# Recognition of a NIPSNAP family protein by an antibody Fv

Target, a NIPSNAP family protein from Nocardia cyriacigeorgica: MRIYQLRMYTLATWDALERYRSVHYLRHLTSFPAFDIGLHGLWAEDSDVPRLYALLSYPAHADPADVAARYLASPELRSDMEGFDTADILEVTATQLTPAPGSPML

Starting Fv: VH: QVQLVQSGAEVKKPGASVKVSCKGSGYTEIFFGTHWVRQAPGQRLEWIGEINAITLEPKYNQKFKGRVTLTVDISASTAYMELSSLRSEDTAVYYCARRRVAGISYIWGQGTLVTVSS VL: DVVMTQSPLSLPVTPGEPASISCRSSQSLPPYQSRLLFNWYLQKPGQSPQLLIYGASNRASGVPDRFSGSGSGTDFTLKISRVEAEDVGVYYCMQRYGSALTFGQGTKVEIK

Computed backbone of the complex, before any changes:
């Protein structure tokens, strides 16, 4: 039913990754519901590269690019990111996912 | 590809100031930073500084610190570069560039020629 | 201060022949950043710089497959397998260091 995205963030340093995942990304638990965005998980890659993965979902009838644009233009974005230097986010990628039949996430 | 739109060419006297604008058309990458770069005739591209809408703290190439001020107007999706105490050496094309939200590449403005003549 | 050094600075070519441009950084970045933050640009006469290669080796949208990039650490190379007339202009390497964008001197490619 919902549209899922796996997002990957490459951070400049491990300190930046820790701040991003433990402070700024967790603020999304409060802000994302206003945009009908689900945050289902947040993981650091087990590697020498400071990469963070987040699993997001969007309503089945929504265009995820349009929902993201509304969020990015919002006061919620500014509040979520307050105190974080966005230059420390080196790369962001997103992979769209469709639930398989019988998936526990629909 | 979307281009950023910069203000028009300027002719200035030494000692004056110039303010160049850089407007994105409905674009949200202003939060990931707007860079300013210049190119004097026959010279390489030279980074001036960066500002983003989250921190509002500009970062400057030390060469220009004290003479350059970077600002942003989020509601207008517009960044500004003001350069003061102009010298003839400041004659250059000034570019803005914004980082794409999802990528490691940049979108560039068309450039603004600033001519400083005594 | 980080310096990016391009070679050659002037490259006259005959159409149909290959061309190669090198770029060397005076400082290295962590391995995962050195390629990720490295780009090649082409500036055609009277235009702003246009992205050609990002992440050291990925062609930007619309860039012909005769362009290829390679390298890591401090040494990067742009190759054009068969130069066309529309490929003339000044080629710049760029790498980001922190917030700063550092450019090479430029390589002027022209038809001889």

Binder residues are marked HC (heavy chain) or LC (light chain), and unmarked residues belong to the target. Numbering is sequential along each chain.

The site joined a largely helical surface, including L72, M81 and T86, to strands carrying T10 and L90 through V92 and a loop carrying V49 and P50. The first two HC binding loops covered the helical side, where HC K59 formed a salt bridge with D85. The third reached toward the strands, while the first LC loop lay across T10, V49, P50 and L90.

All structures and binding outcomes here came from a predictive model, not from experiment. Each trial was compared with the baseline, the best design up to that point.

## 1. HC I54Q

HC I54, which rested against M81, became glutamine. Predicted binding was about the same, and the edit was dropped. Glutamine kept the M81 contact, hydrogen-bonded to that residue's backbone and reached T86. The bond may only have repaid the cost of taking an amide out of water.

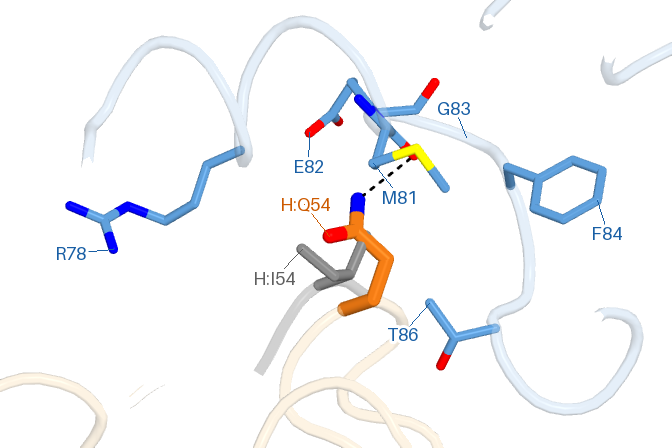
HC I54Q near M81 and T86, with the old side chain gray, the new one orange and target residues blue. Dashes in these pictures mark polar contacts in a single prediction; the text counts only contacts that most of the models share.

## 2. HC R100K

Lysine replaced HC R100, which had no lasting contact with the target. The edit was computed to be neutral, so the baseline stood. Lysine found no partner either, suggesting that the shape of this cation mattered little.

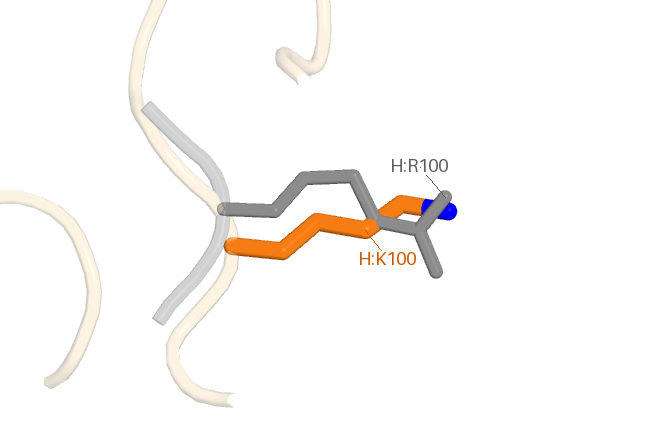
HC R100K, with no target residue near enough to show.

## 3. HC unchanged, LC Y32W

LC Y32 lay against T10, V49 and P50 and hydrogen-bonded to the A12 backbone. With tryptophan there, the design was predicted to bind better and became the baseline. The indole gave up the hydrogen bond but kept the packing and extended it to L90, probably because a broader ring covered this largely nonpolar patch more fully. HC T55 also met D85, as it had without benefit in the earlier trials.

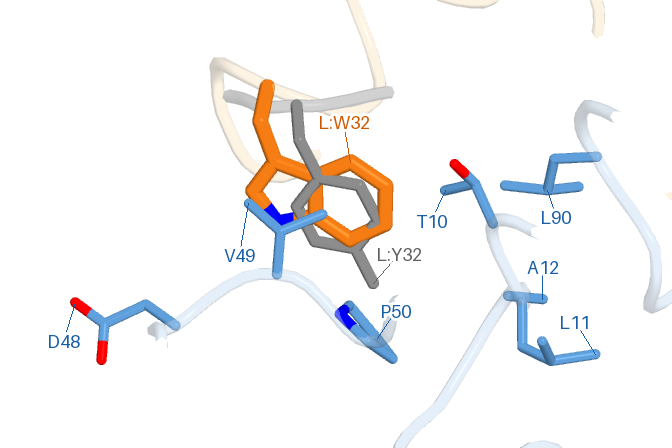
LC Y32W among T10, A12, V49, P50 and L90.

## 4. HC G103T and LC R96N

Threonine replaced HC G103, which grazed V92, and asparagine replaced LC R96, which hydrogen-bonded to the A87 backbone. The pair was expected neither to help nor to hurt and was not kept. The A87 bond disappeared, HC I104 shifted from E91 to L90, and LC W32 traded L90 for bonds to the L11 and A12 backbone. These gains and losses may have canceled.

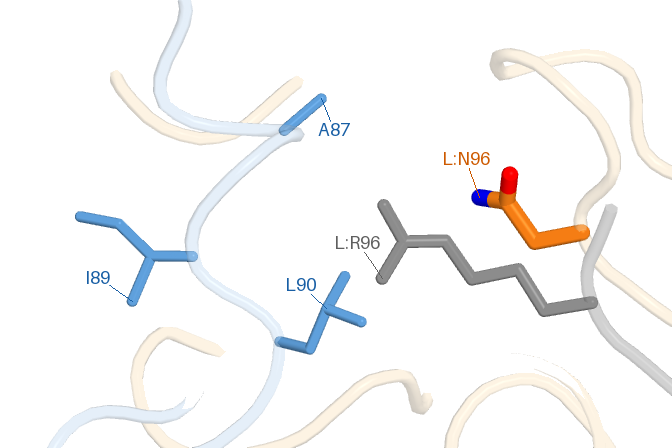
LC R96N beside A87, I89 and L90.

## 5. HC R99K

HC R99, a hydrogen-bond donor to the I89 backbone, became lysine. The variant was predicted to bind more weakly and was set aside. Lysine instead lay against L90 and bonded to its backbone, while LC W32 lost its hold on L90. Positive charge alone apparently could not replace the reach and geometry of the guanidinium group.

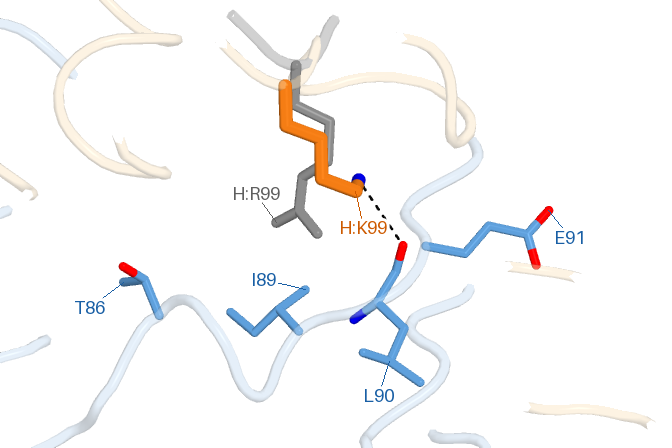
HC R99K near T86, I89 and L90.

## 6. HC I54H

Histidine took the place of HC I54, which by now touched both M81 and T86. This was computed to be unfavorable, and isoleucine stayed. Histidine packed against R78, M81 and E82 and bonded to their backbone, while HC T55 left D85. Added hydrogen bonds again brought no predicted gain, and the rigid polar ring may have been harder to accommodate than flexible glutamine.

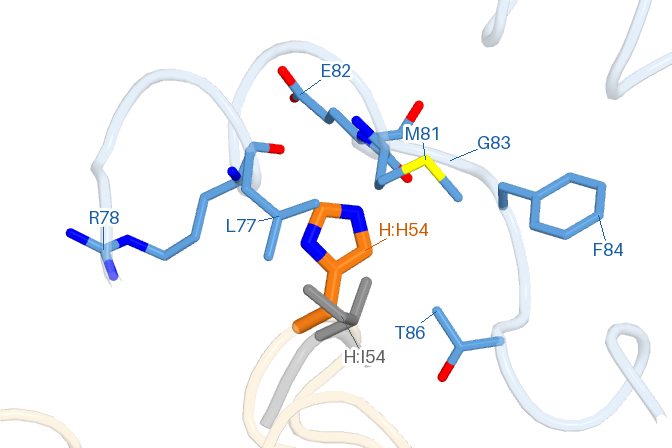
HC I54H beside R78, M81, E82 and T86.

## 7. HC Y27I and LC W32M

HC Y27, resting on A73, became isoleucine, and LC W32, spanning T10, V49, P50 and L90, became methionine. The result was inferior by the score and was discarded. Methionine held only T10, LC L36 lost T10, and HC I27 merely brushed A73. Loss of the broad aromatic face was a plausible cause, although the edits were not separated.

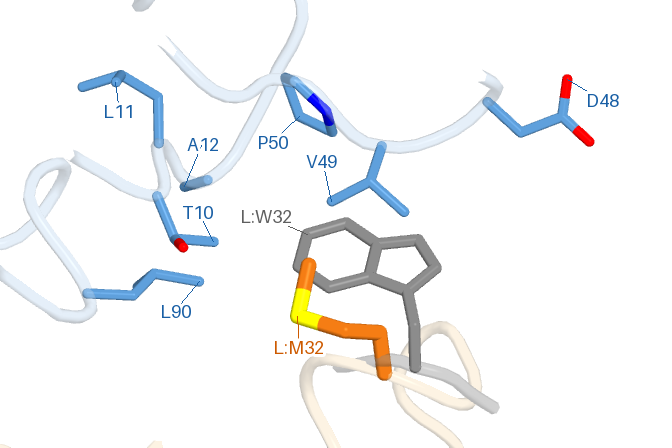
LC W32M with T10, V49, P50 and L90.

## 8. HC R99F

Phenylalanine replaced HC R99, the partner of the I89 backbone. The design was predicted to bind worse, so arginine remained. The ring only skimmed I89 and L90. HC V101 gained V92, but HC I54 lost T86 and LC W32 lost L90. As with lysine, the missing I89 bond and the disturbed neighboring contacts offered a likely explanation.

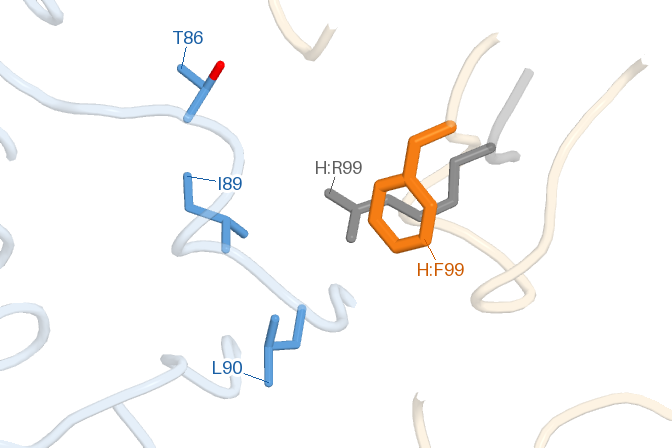
HC R99F near T86, I89 and L90.

## 9. HC A102I and LC P31E

HC A102, in glancing contact with V92 and T93, became isoleucine, while LC P31, with no stable partner, became glutamate. The design was predicted to bind more tightly, and both edits entered the baseline. Isoleucine settled against V92, whereas glutamate stayed free of the target. HC Y27, HC T28 and HC T55 lost A73, L72 and D85, respectively. Closer engagement of the strand may have helped, but neither edit could be credited alone.

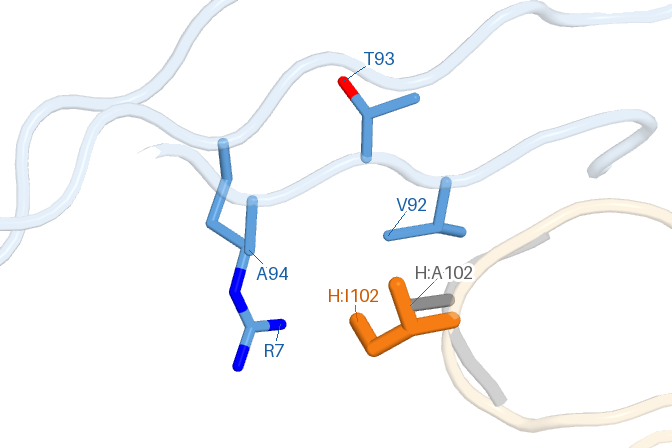
HC A102I beside R7, V92, T93 and A94.

## 10. LC W32V and LC L36N

Valine replaced LC W32, which covered T10, V49, P50 and L90, and asparagine replaced LC L36, which covered T10, L90 and E91. Predicted binding was far worse, and neither edit was retained. Valine reached only V49, asparagine scarcely met T10 and L90, and the salt bridge from HC K59 to D85 broke. Shrinking one side chain and making the other polar probably stripped their shared patch of nonpolar cover, despite added HC contacts on the helical side.

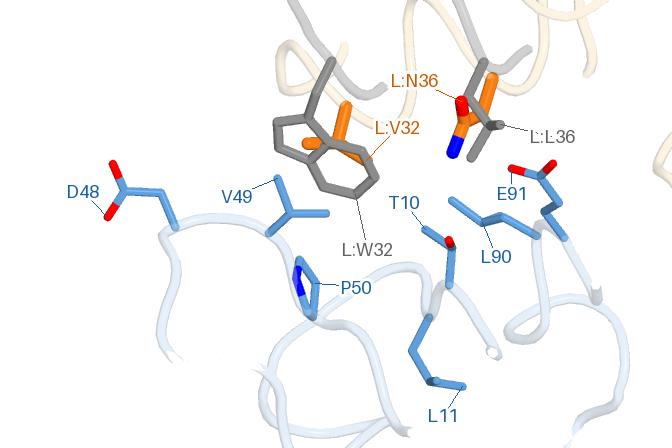
LC W32V and LC L36N with T10, V49, P50, L90 and E91.

## 11. HC Y27A and HC G103S

HC Y27, now against A69, became alanine, and HC G103, now sharing a backbone hydrogen bond with V92, became serine. Together the edits were expected to hurt, leaving the baseline unchanged. Alanine touched A73, and serine only grazed V92. Losing either the backbone bond or the tyrosine's packing could have been responsible.

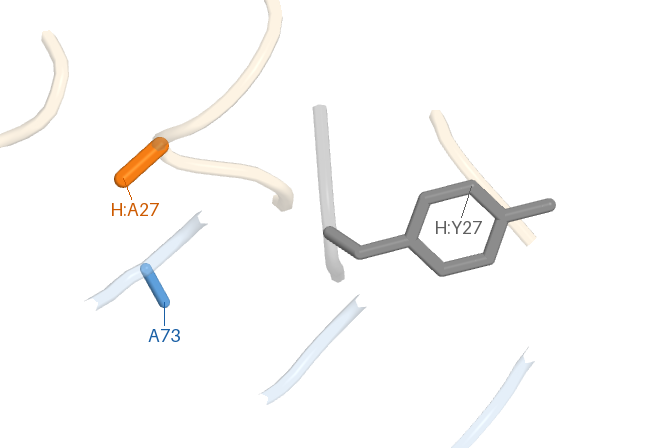
HC Y27A near A73, with the old binder laid onto the new pose.

## 12. HC I30T

HC I30, which had no persistent target contact, became threonine. This design was superior by the score and became the baseline. Threonine did not engage the target either, although nearby HC F32 regained T86. That contact had also appeared in trials 10 and 11, so the contacts did not clearly explain the gain.

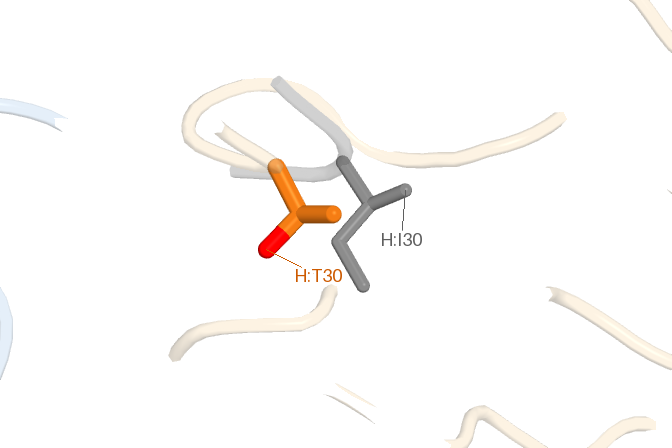
HC I30T, with no target residue close enough to draw.

## 13. HC A53L

Leucine replaced HC A53, which lightly touched R78. The prediction hardly moved, and alanine stayed. Leucine made no lasting contact, and HC V101 lost L72. The added bulk apparently found no target surface to cover.

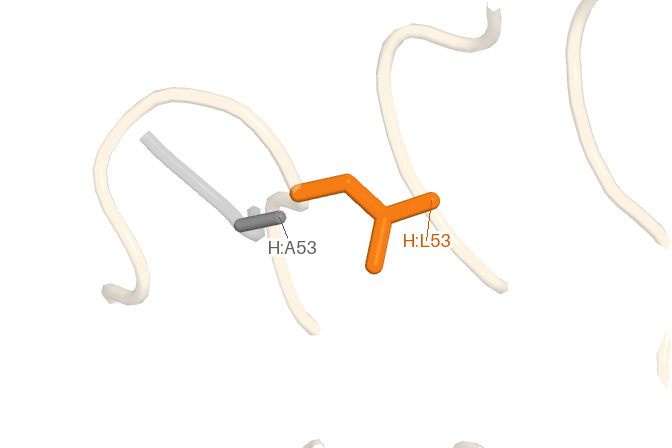
HC A53L, with the old binder laid onto the new pose and no target residue in range.

## 14. HC F32Y and HC R99V

HC F32, seated on T86 and I89, became tyrosine, and HC R99, bonded to the I89 backbone, became valine. The pair was computed to be strongly unfavorable and was rejected. Tyrosine touched I89 and V92, valine had no steady partner, and HC V101 lost L72. The outcome agreed with the other replacements of HC R99, though the tyrosine's departure from T86 may have added to the cost.

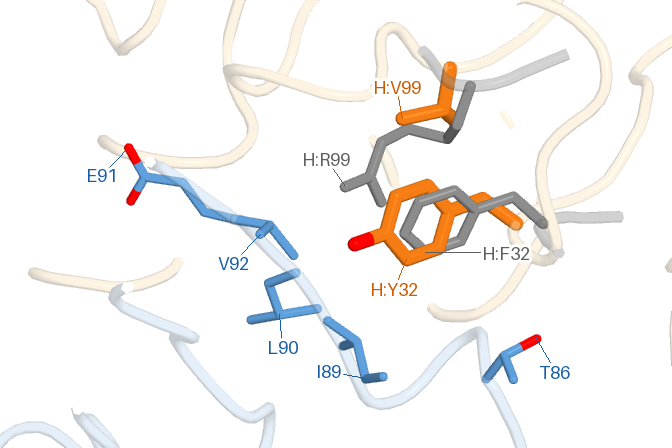
HC F32Y and HC R99V near T86, I89 and V92.

## 15. LC A56V

LC A56, which made no regular contact with the target, became valine. Predicted binding was essentially unchanged, and the edit was not adopted. No contacts changed, as might be expected outside the interface.

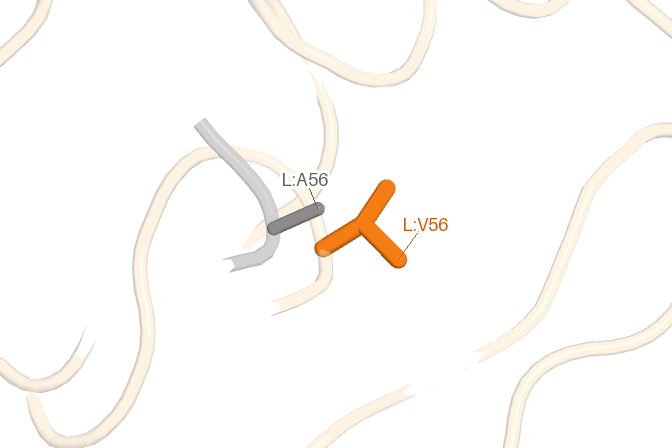
LC A56V, with no target residue near enough to show.

## 16. HC I102N

Asparagine replaced HC I102, which leaned on V92. The two designs were about level by the score, so isoleucine remained. HC N102 formed a backbone hydrogen bond with V92 as HC G103 lost its own, while HC V101 left L72 and LC L36 left L90. A hydrophobic side chain thus seemed dispensable here, which cautioned against attributing trial 9 to isoleucine packing.

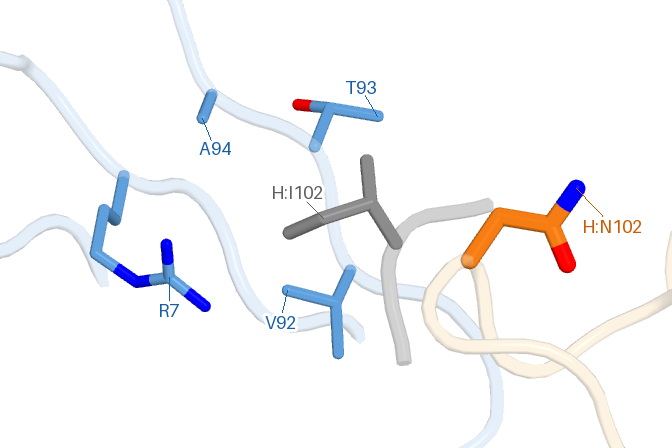
HC I102N beside R7, V92, T93 and A94.

## 17. HC F32L and LC A56V

Leucine replaced HC F32, which rested on T86 and I89, and valine again replaced the noncontacting LC A56. The design was predicted to bind more weakly, and the baseline held. Neither new residue made a stable target contact. Because LC A56V alone had been neutral, the loss pointed to HC F32L, whose smaller side chain presumably could not reach the surface the ring had covered.

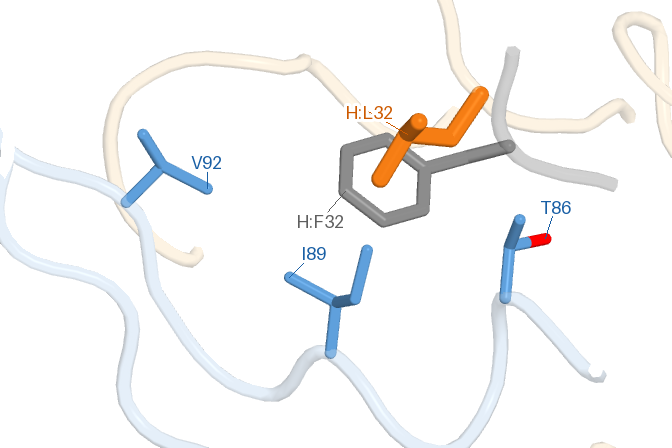
HC F32L near T86, I89 and V92.

## The resulting design and the target's preferences

The best design came from trial 12 and carried LC Y32W, HC A102I, LC P31E and HC I30T. It was predicted to bind far better than the starting Fv, with a confidently modelled interface.

Final Fv: VH: QVQLVQSGAEVKKPGASVKVSCKGSGYTETFFGTHWVRQAPGQRLEWIGEINAITLEPKYNQKFKGRVTLTVDISASTAYMELSSLRSEDTAVYYCARRRVIGISYIWGQGTLVTVSS VL: DVVMTQSPLSLPVTPGEPASISCRSSQSLPEWQSRLLFNWYLQKPGQSPQLLIYGASNRASGVPDRFSGSGSGTDFTLKISRVEAEDVGVYYCMQRYGSALTFGQGTKVEIK

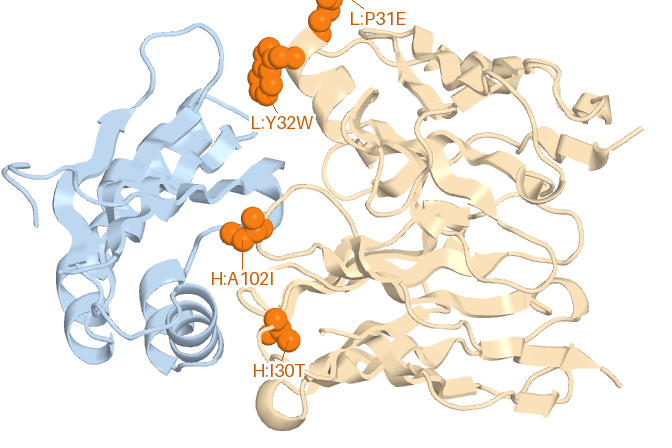
The final complex, with the target pale blue, the binder pale orange and side chains that differ from the start as orange spheres.

The predictions favored a broad aromatic side chain at LC 32, best tryptophan among those tried, over T10, V49, P50 and L90, with nonpolar LC L36 alongside. They also favored arginine at HC 99 to bond with the I89 backbone, and phenylalanine at HC 32 against T86 and I89. The best design retained the salt bridge from HC K59 to D85 and a backbone bond from HC G103 to V92, although neither residue was edited alone.

Other positions were more permissive. HC 54 accepted isoleucine or glutamine, and HC 102 isoleucine or asparagine. Threonine was preferred to isoleucine at HC 30 for no clear structural reason, and the contribution of LC E31 remained unresolved.

The predictions argued against replacing HC R99, even with another cation, against smaller side chains at HC 32 and probably LC 32, and against histidine at HC 54. Extra hydrogen bonds were not in themselves a sign of better predicted binding.